# A nanobody against a Serratia DUF1330 protein

A tyrosine sits in a loop of the target, a DUF1330 domain-containing protein from Serratia, offering a binder both an aromatic ring and a stretch of backbone. The site takes in this loop, the strand leading into it and a helical surface bearing acidic and nonpolar side chains.

Target sequence: MTAYVIFIREKTLDQSEMDIYAEKITSTLPNVPIQMLSAYSRLEVFEGETPEGVVLFSFPTLEDAKVWYYSEAYQSVVKHRHAGATYRGFVVEGVT

Starting nanobody: EVQLVESGGGLVQAGGSLRLSCVASGINIDDHGMAWYRQPPGNERDWVATITPQGTNYADSVKGRFTVSRDNAKNTLYLQMNSLEPEDTATYYCWDYFHFIWGQGTLVTVSS

The predicted pose of the binder on its target:
Amino acid sequence: MTAYVIFIREKTLDQSEMDIYAEKITSTLPNVPIQMLSAYSRLEVFEGETPEGVVLFSFPTLEDAKVWYYSEAYQSVVKHRHAGATYRGFVVEGVT
Amino acid sequence: EVQLVESGGGLVQAGGSLRLSCVASGINIDDHGMAWYRQPPGNERDWVATITPQGTNYADSVKGRFTVSRDNAKNTLYLQMNSLEPEDTATYYCWDYFHFIWGQGTLVTVSS
Repeated sequence: MTAYVIFIREKTLDQSEMDIYAEKITSTLPNVPIQMLSAYSRLEVFEGETPEGVVLFSFPTLEDAKVWYYSEAYQSVVKHRHAGATYRGFVVEGVT
Repeated sequence: EVQLVESGGGLVQAGGSLRLSCVASGINIDDHGMAWYRQPPGNERDWVATITPQGTNYADSVKGRFTVSRDNAKNTLYLQMNSLEPEDTATYYCWDYFHFIWGQGTLVTVSS
């Protein structure tokens, strides 16, 4: 089943940390079966607070998403995203 | 092939203006987030500005002086830089949040 990862950027706290994350993120992607679906694209809010932006991407399976997220490569970088902005992040499994 | 190619850099006097361009090939850049970053000599890359369909954001050091925009017909991202200061000297890069690609950079040198 395709897995969908959603990162909702709620509020930037430290842009210099976001800069470090942006510089380093590409080093986590070699041989990762990630497909970007939306990256700070147009959004309209139906309910709740307006986020600063949303990133949506997919993996072939839920396990693929978890392997990437918990990989040493990503975990060494994600601390900068966490220091740089508040997020809601989760993965959901699709039906196909 | 997906590429981002920056241009418009050069030597300018303090107080002057430049307009940078970032031309995208093989992709559209009009429907997702794009950004400008800069790397001062001997330093790390710093965020400058972001443009999304919802609007724009700027680093405090450039707010009021720099304007990011895009021209969908030309598939091009722009950075208008006014009231330039020697501290703006850097290589300027465009960044695509969707494709995870950087351009090659264009050098801006601001002399006093």

All structures and binding outcomes here are computed, and none is measured. Residues are numbered sequentially along each chain, with no antibody scheme.

In the starting model, the nanobody's three binding loops divide the site. G33 in CDR1 forms backbone hydrogen bonds with target A39 and the tyrosine, Y40. CDR2 lies against target S41 to L43, while CDR3 spans the strand and part of the helical surface. Framework residues meet target Q15, D19, A22 and E23.

## D31T and F100L

Binder D31 in CDR1 hydrogen-bonds through its backbone to target S41, and F100 in CDR3 rests on target L29 and M36. With both mutations, predicted affinity rises sharply, and the mutant becomes the running best.

T31 and L100 keep the same partners. Leucine may fit the aliphatic patch better, or losing a charge at 31 may help, but the contacts do not tell which.

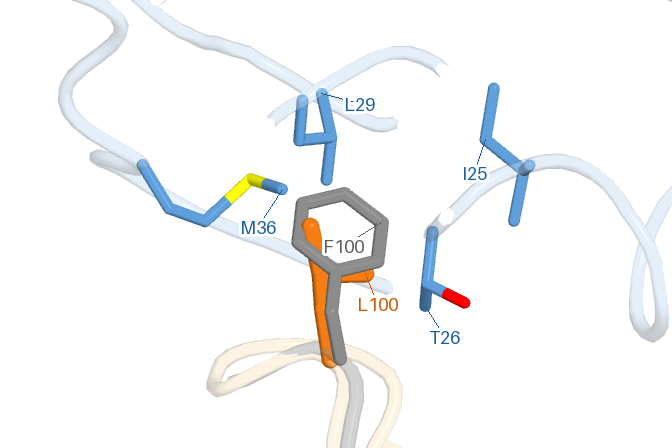
F100L beside target I25, T26, L29 and M36, with the old side chain gray, the new one orange and target residues blue. Only one of the repeated predictions is pictured each time, with dashes for its possible hydrogen bonds; only those that persist from model to model count as bonds in the text.

## T31H and N57K

Binder T31 holds the backbone bond to target S41, while N57 in CDR2 has no lasting partner. Predicted binding is improved, and both mutations are carried forward.

H31 keeps the bond, K57 forms a salt bridge with target E52, and binder W95 picks up contact with target I25. The new charge pair is a plausible reason, though its effect is not isolated.

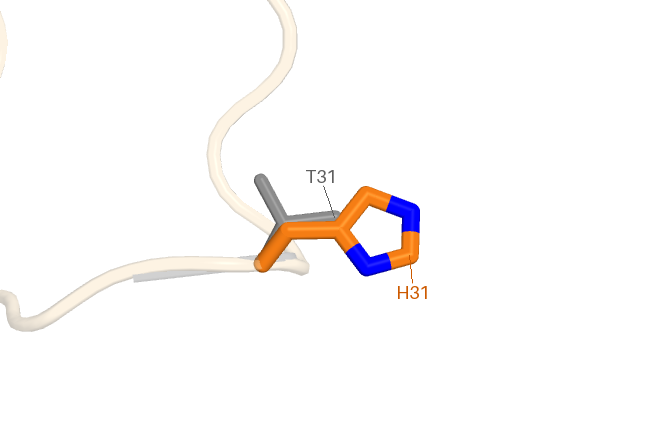
T31H, with no target residue near enough to be drawn.

## K57R and F98M

Binder K57 pairs with target E52, and F98 in CDR3 covers the target strand from M36 to A39. This mutant comes out behind in the prediction and is dropped.

M98 covers the same residues, but R57 loses the salt bridge and lies near the like-charged target R9. Binder W95 also loses target I25 and T26, and L100 loses target L29. Both repulsion and looser CDR3 packing may contribute.

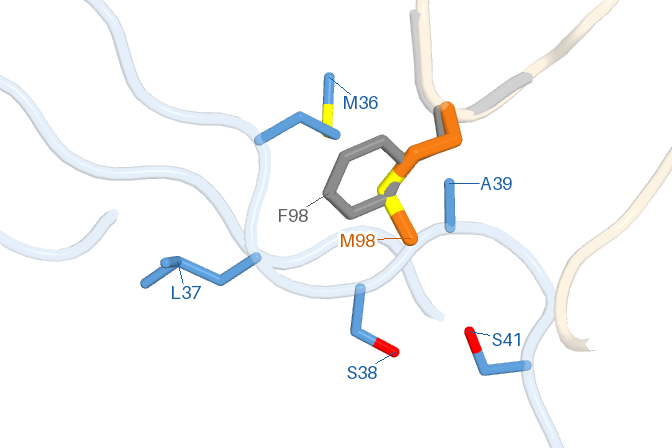
F98M with target M36, L37, S38, A39 and S41.

## T52L and K57N

In CDR2, T52 lies against target Y40 and K57 bridges to target E52. Replacing both is predicted to weaken binding greatly, so the running best stands.

L52 still touches Y40, but N57 finds no steady partner. Binder Q54 loses its hydrogen bonds to the target backbone and its contact with R42. Beyond the missing salt bridge, the bulkier leucine may displace CDR2.

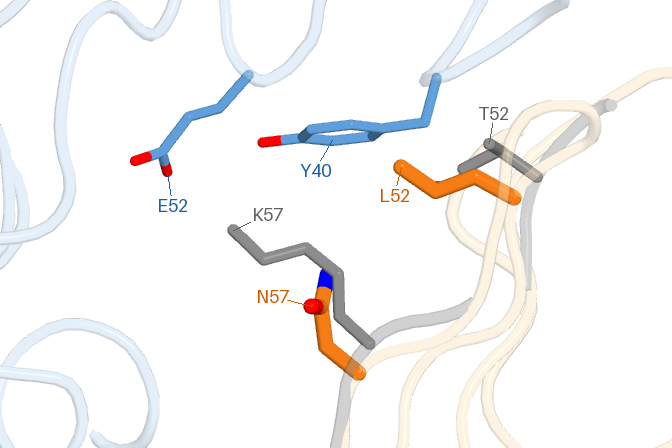
T52L and K57N with target Y40 and E52.

## H31E

Binder H31 meets target S41 through its backbone. With glutamate here, predicted binding is essentially unchanged, and histidine stays.

E31 makes the same bond. A contact that uses only the main chain probably explains why a new charge matters so little.

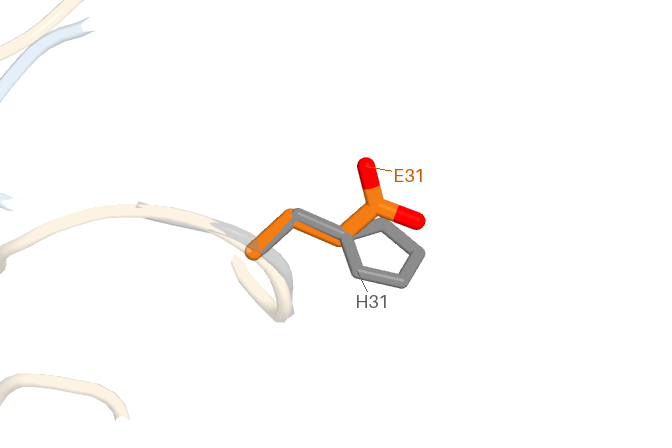
H31E, with no target residue close enough to appear.

## P53L

Binder P53 in CDR2 sits against target S41 and R42. Predicted affinity falls steeply with leucine, and proline is retained.

L53 touches only R42, and neighbouring Q54 loses both R42 and its bond to the S41 backbone. Proline's compact ring restricts the main chain and may hold CDR2 in a shape that matches the target loop.

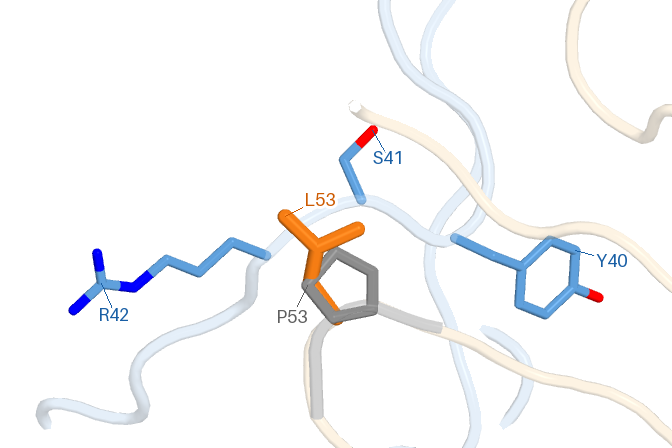
P53L with target Y40, S41 and R42.

## Q54N

Binder Q54 hydrogen-bonds to the backbone of target S41 and L43 and leans on R42 and L43. Shortening it by one methylene is predicted to strengthen binding, and this mutant becomes the running best.

N54 keeps only the bond and packing with L43. In the framework, W102 gains contact with target E23 as R45 loses its salt bridge to that residue. The contacts offer no clear explanation, though a shorter amide may give up less freedom when it bonds to the backbone.

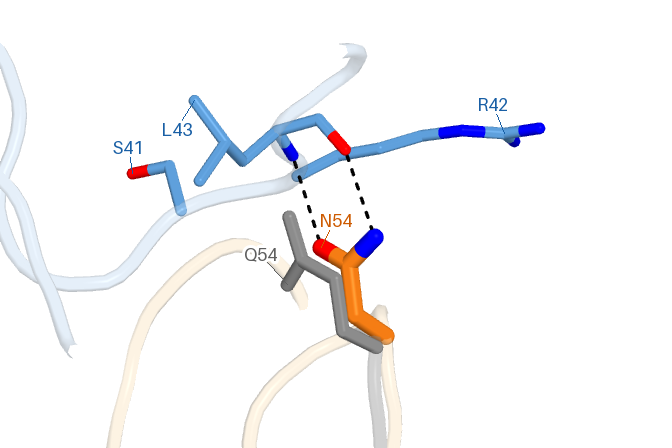
Q54N with target S41, R42 and L43.

## T52E

Binder T52 places a small, neutral side chain against target Y40. Glutamate is predicted to impair binding severely and is not kept.

The new residue still touches Y40, and binder N54 even gains contact with target R42, so lost contacts are not the explanation. The likely cost is partly burying a carboxylate beside the ring, with the target's own E52 nearby.

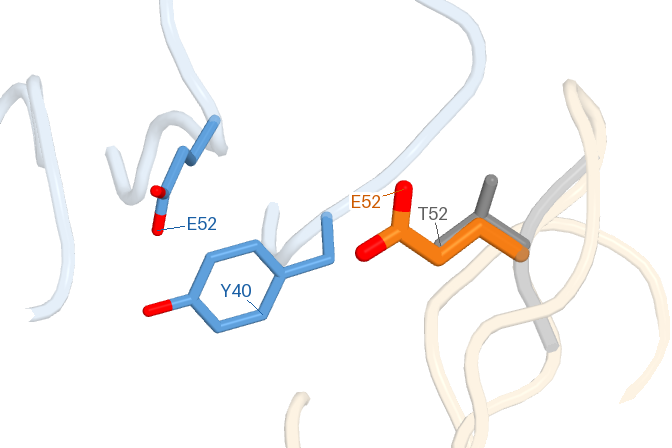
Binder mutation T52E with target Y40 and E52.

## N54K

Binder N54 rests on target L43 and bonds to its backbone. With lysine, predicted binding is greatly reduced, and asparagine stays.

K54 only grazes L43 and makes no hydrogen bond to it. Binder R45 regains its salt bridge with target E23, while W102 loses its contact there. A long cation seems a poor substitute for the amide, particularly near target R42.

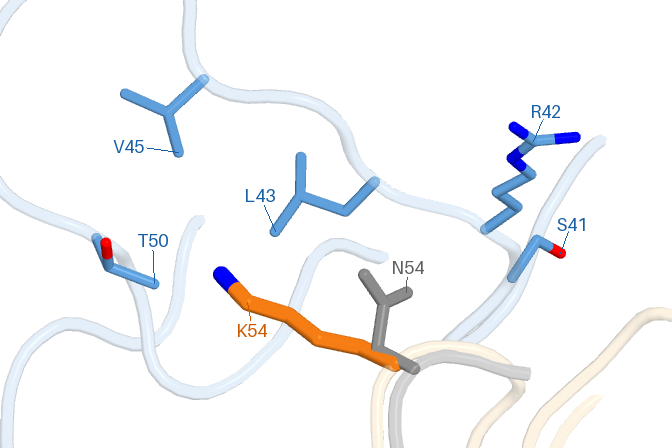
N54K with target S41, R42, L43, V45 and T50.

## H31L and F98L

Binder H31 bonds to target S41, and F98 lies along target M36 to A39. The double mutant comes out about level in the prediction, leaving the running best in place.

L31 preserves the backbone bond. L98 gives up target L37 but keeps M36, S38 and A39, which suggests that a smaller nonpolar group covers enough of the strand.

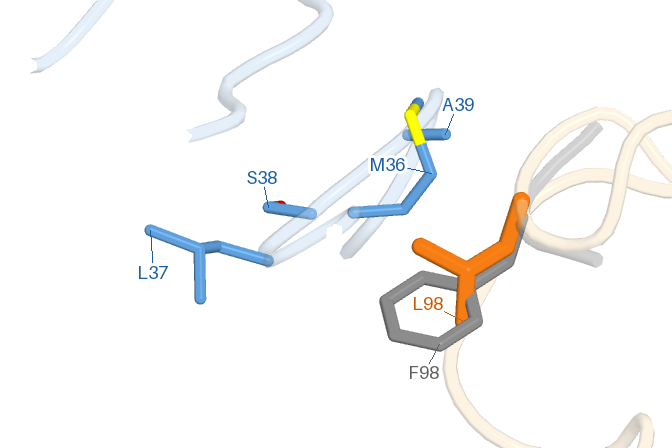
F98L with target M36, L37, S38 and A39.

## N54F

The amide of binder N54, bonded to the backbone of target L43, gives way to an aromatic ring. Predicted affinity falls a long way, and the mutation is discarded.

F54 touches target S41 and L43, but its side chain cannot make the hydrogen bond. Binder W95 and W102 also lose target T26 and E23, respectively. Together with the lysine result, this suggests that the backbone bond matters more than extra bulk.

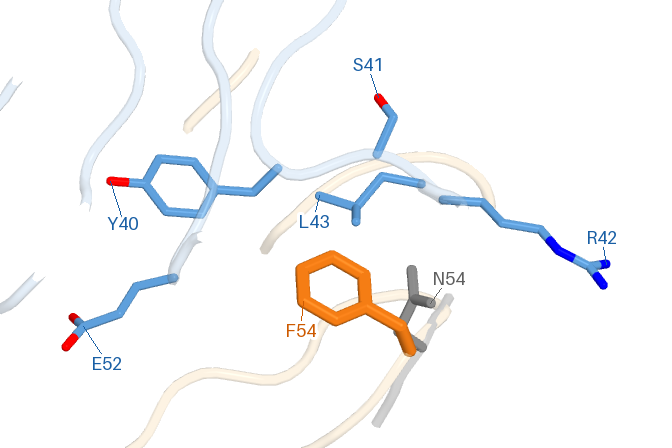
N54F with target Y40, S41, R42, L43 and E52.

## G33P and F98G

Binder G33 pairs its backbone with target A39 and Y40, beside the strand covered by F98. The mutant comes out far behind in the prediction, and neither mutation is kept.

The model finds no reliable binding arrangement, so new contacts cannot be assigned. Proline lacks a backbone NH and glycine lacks a side chain for packing, and either loss could undermine this part of the interface.

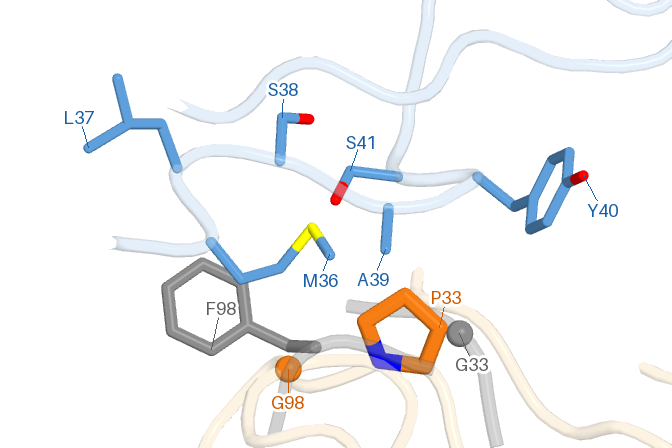
G33P and F98G with target M36 through S41.

## W95R and Y97R

In CDR3, W95 rests on target I25 and T26, and Y97 on target Y40. Two arginines here are predicted to weaken binding drastically, and the running best holds.

The modelled placement is again too uncertain to interpret. Trading broad rings for flexible cations probably removes nonpolar packing and adds a cost for shedding water, though the share of each mutation is unknown.

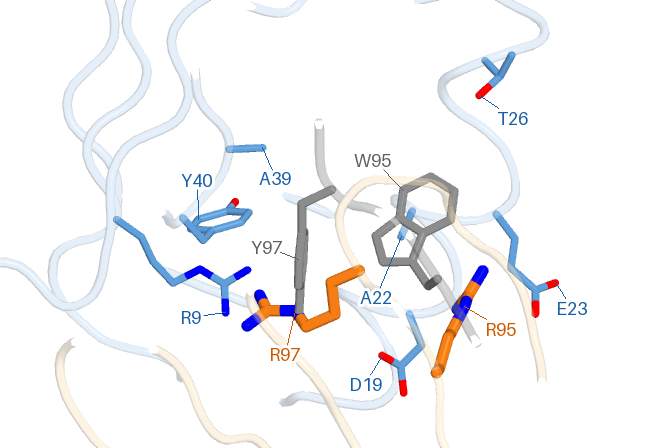
W95R and Y97R with target R9, D19, A22, E23, T26, A39 and Y40.

## N54Q and Y97E

Binder N54 bonds to target L43, while Y97 meets target Y40. Predicted binding is much reduced, and both mutations are set aside.

Q54 keeps the L43 bond and adds target R42, and E97 still touches Y40. Binder T52 loses Y40, and at target T26 a backbone bond from L100 replaces packing by W95. Glutamine undoes an earlier gain, and the size of the drop suggests that a carboxylate beside Y40 adds a further penalty.

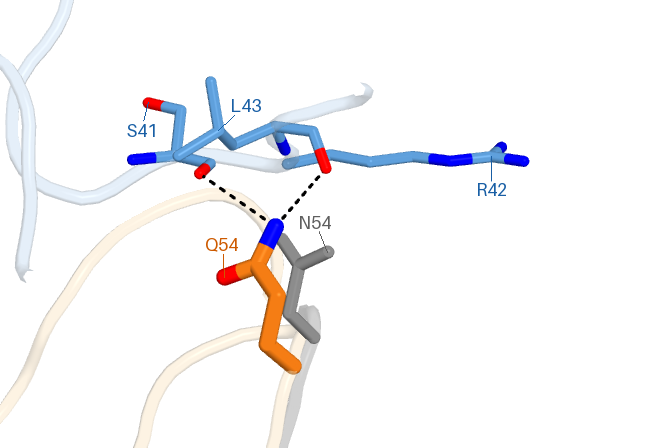
N54Q with target S41, R42 and L43.

## F98L

Binder F98, which spans target M36 to A39, now changes alone. Predicted affinity stays about the same, and the running best keeps phenylalanine.

L98 again loses only target L37. Binder L100 gains a backbone bond to target T26 as W95 loses contact there. The strand apparently does not require an aromatic partner.

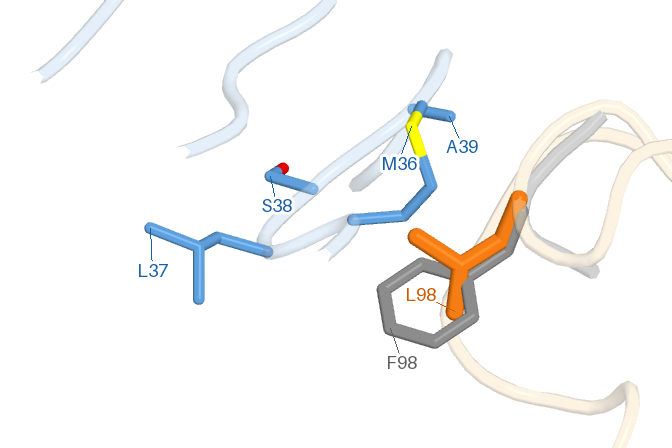
F98L against target M36, L37, S38 and A39.

## K57R and L100A

In the model of the running best, binder K57 now makes only marginal contact with target E52, while L100 sits on target L29 and M36. The two mutations are predicted to impair binding and are not carried forward.

R57 again approaches target R9. A100 bonds through its backbone to target T26 but loses L29 and M36, and binder W95 loses T26. Repulsion, an uncovered nonpolar patch or both could account for the decline.

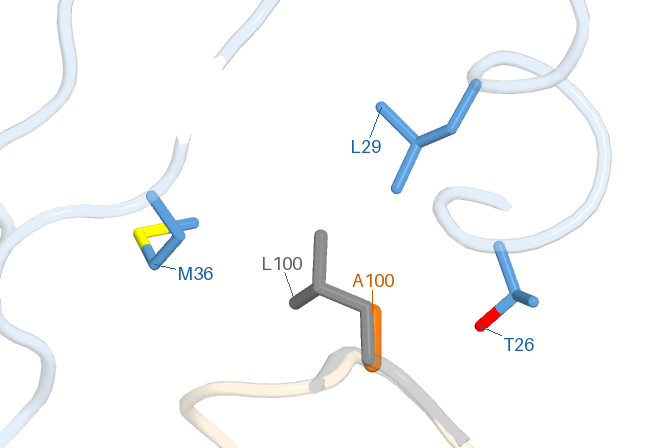
L100A with target T26, L29 and M36.

## T52I and P53E

Binder T52 touches target Y40, and P53 touches target S41 and R42. Predicted affinity falls sharply, so the running best is unchanged.

I52 stays on Y40, but E53 keeps only R42. Binder N54 loses its packing on target L43, W95 loses target I25, and the R45 salt bridge replaces W102 at target E23. The mutations cannot be separated, but the result fits a CDR2 that needs compact residues at both positions.

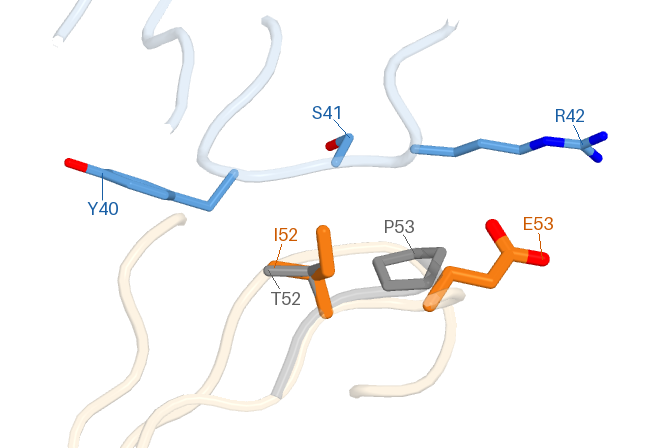
T52I and P53E with target Y40, S41 and R42.

## The resulting design and what the target wants

The best design overall is the Q54N mutant, which differs from the start by D31H, Q54N, N57K and F100L. Its predicted binding is far stronger than the starting nanobody's, and its interface is modelled with confidence.

Final sequence: EVQLVESGGGLVQAGGSLRLSCVASGINIDHHGMAWYRQPPGNERDWVATITPNGTKYADSVKGRFTVSRDNAKNTLYLQMNSLEPEDTATYYCWDYFHLIWGQGTLVTVSS

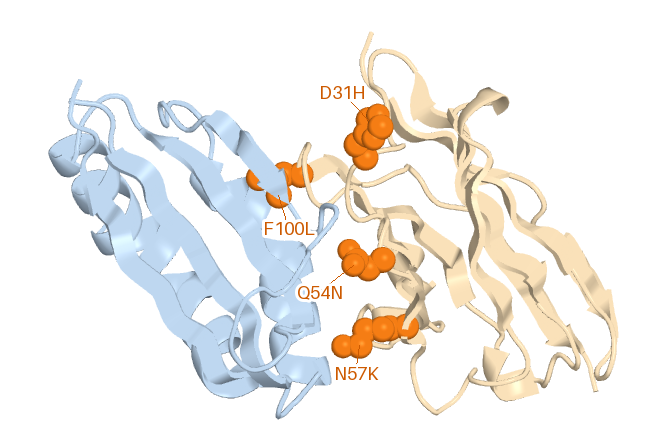
The whole final complex, with the target pale blue, the binder pale orange and side chains that differ from the start as orange spheres.

The predictions favor a close fit around the target's Y40 loop. The clearest preferences are in CDR2: a small, neutral threonine at 52, proline at 53, and an amide at 54, preferably asparagine, that bonds to the backbone of target L43. Binder G33 supplies backbone pairing, and W95 and Y97 supply aromatic packing, although these are changed only in double mutants.

Nonpolar side chains suit the target strand and the patch at L29 and M36. Phenylalanine and leucine serve about equally at binder position 98. Leucine at 100 and lysine at 57 each belong to a favored pair of mutations, while position 31 accepts histidine, glutamate or leucine.

The predictions disfavor glutamate at binder position 52, leucine at 53, and lysine or phenylalanine at 54. With less certainty, the double mutants also argue against bulkier residues at 52, arginine at 57, proline at 33, charges at 95 and 97, and very small residues at 98 and 100.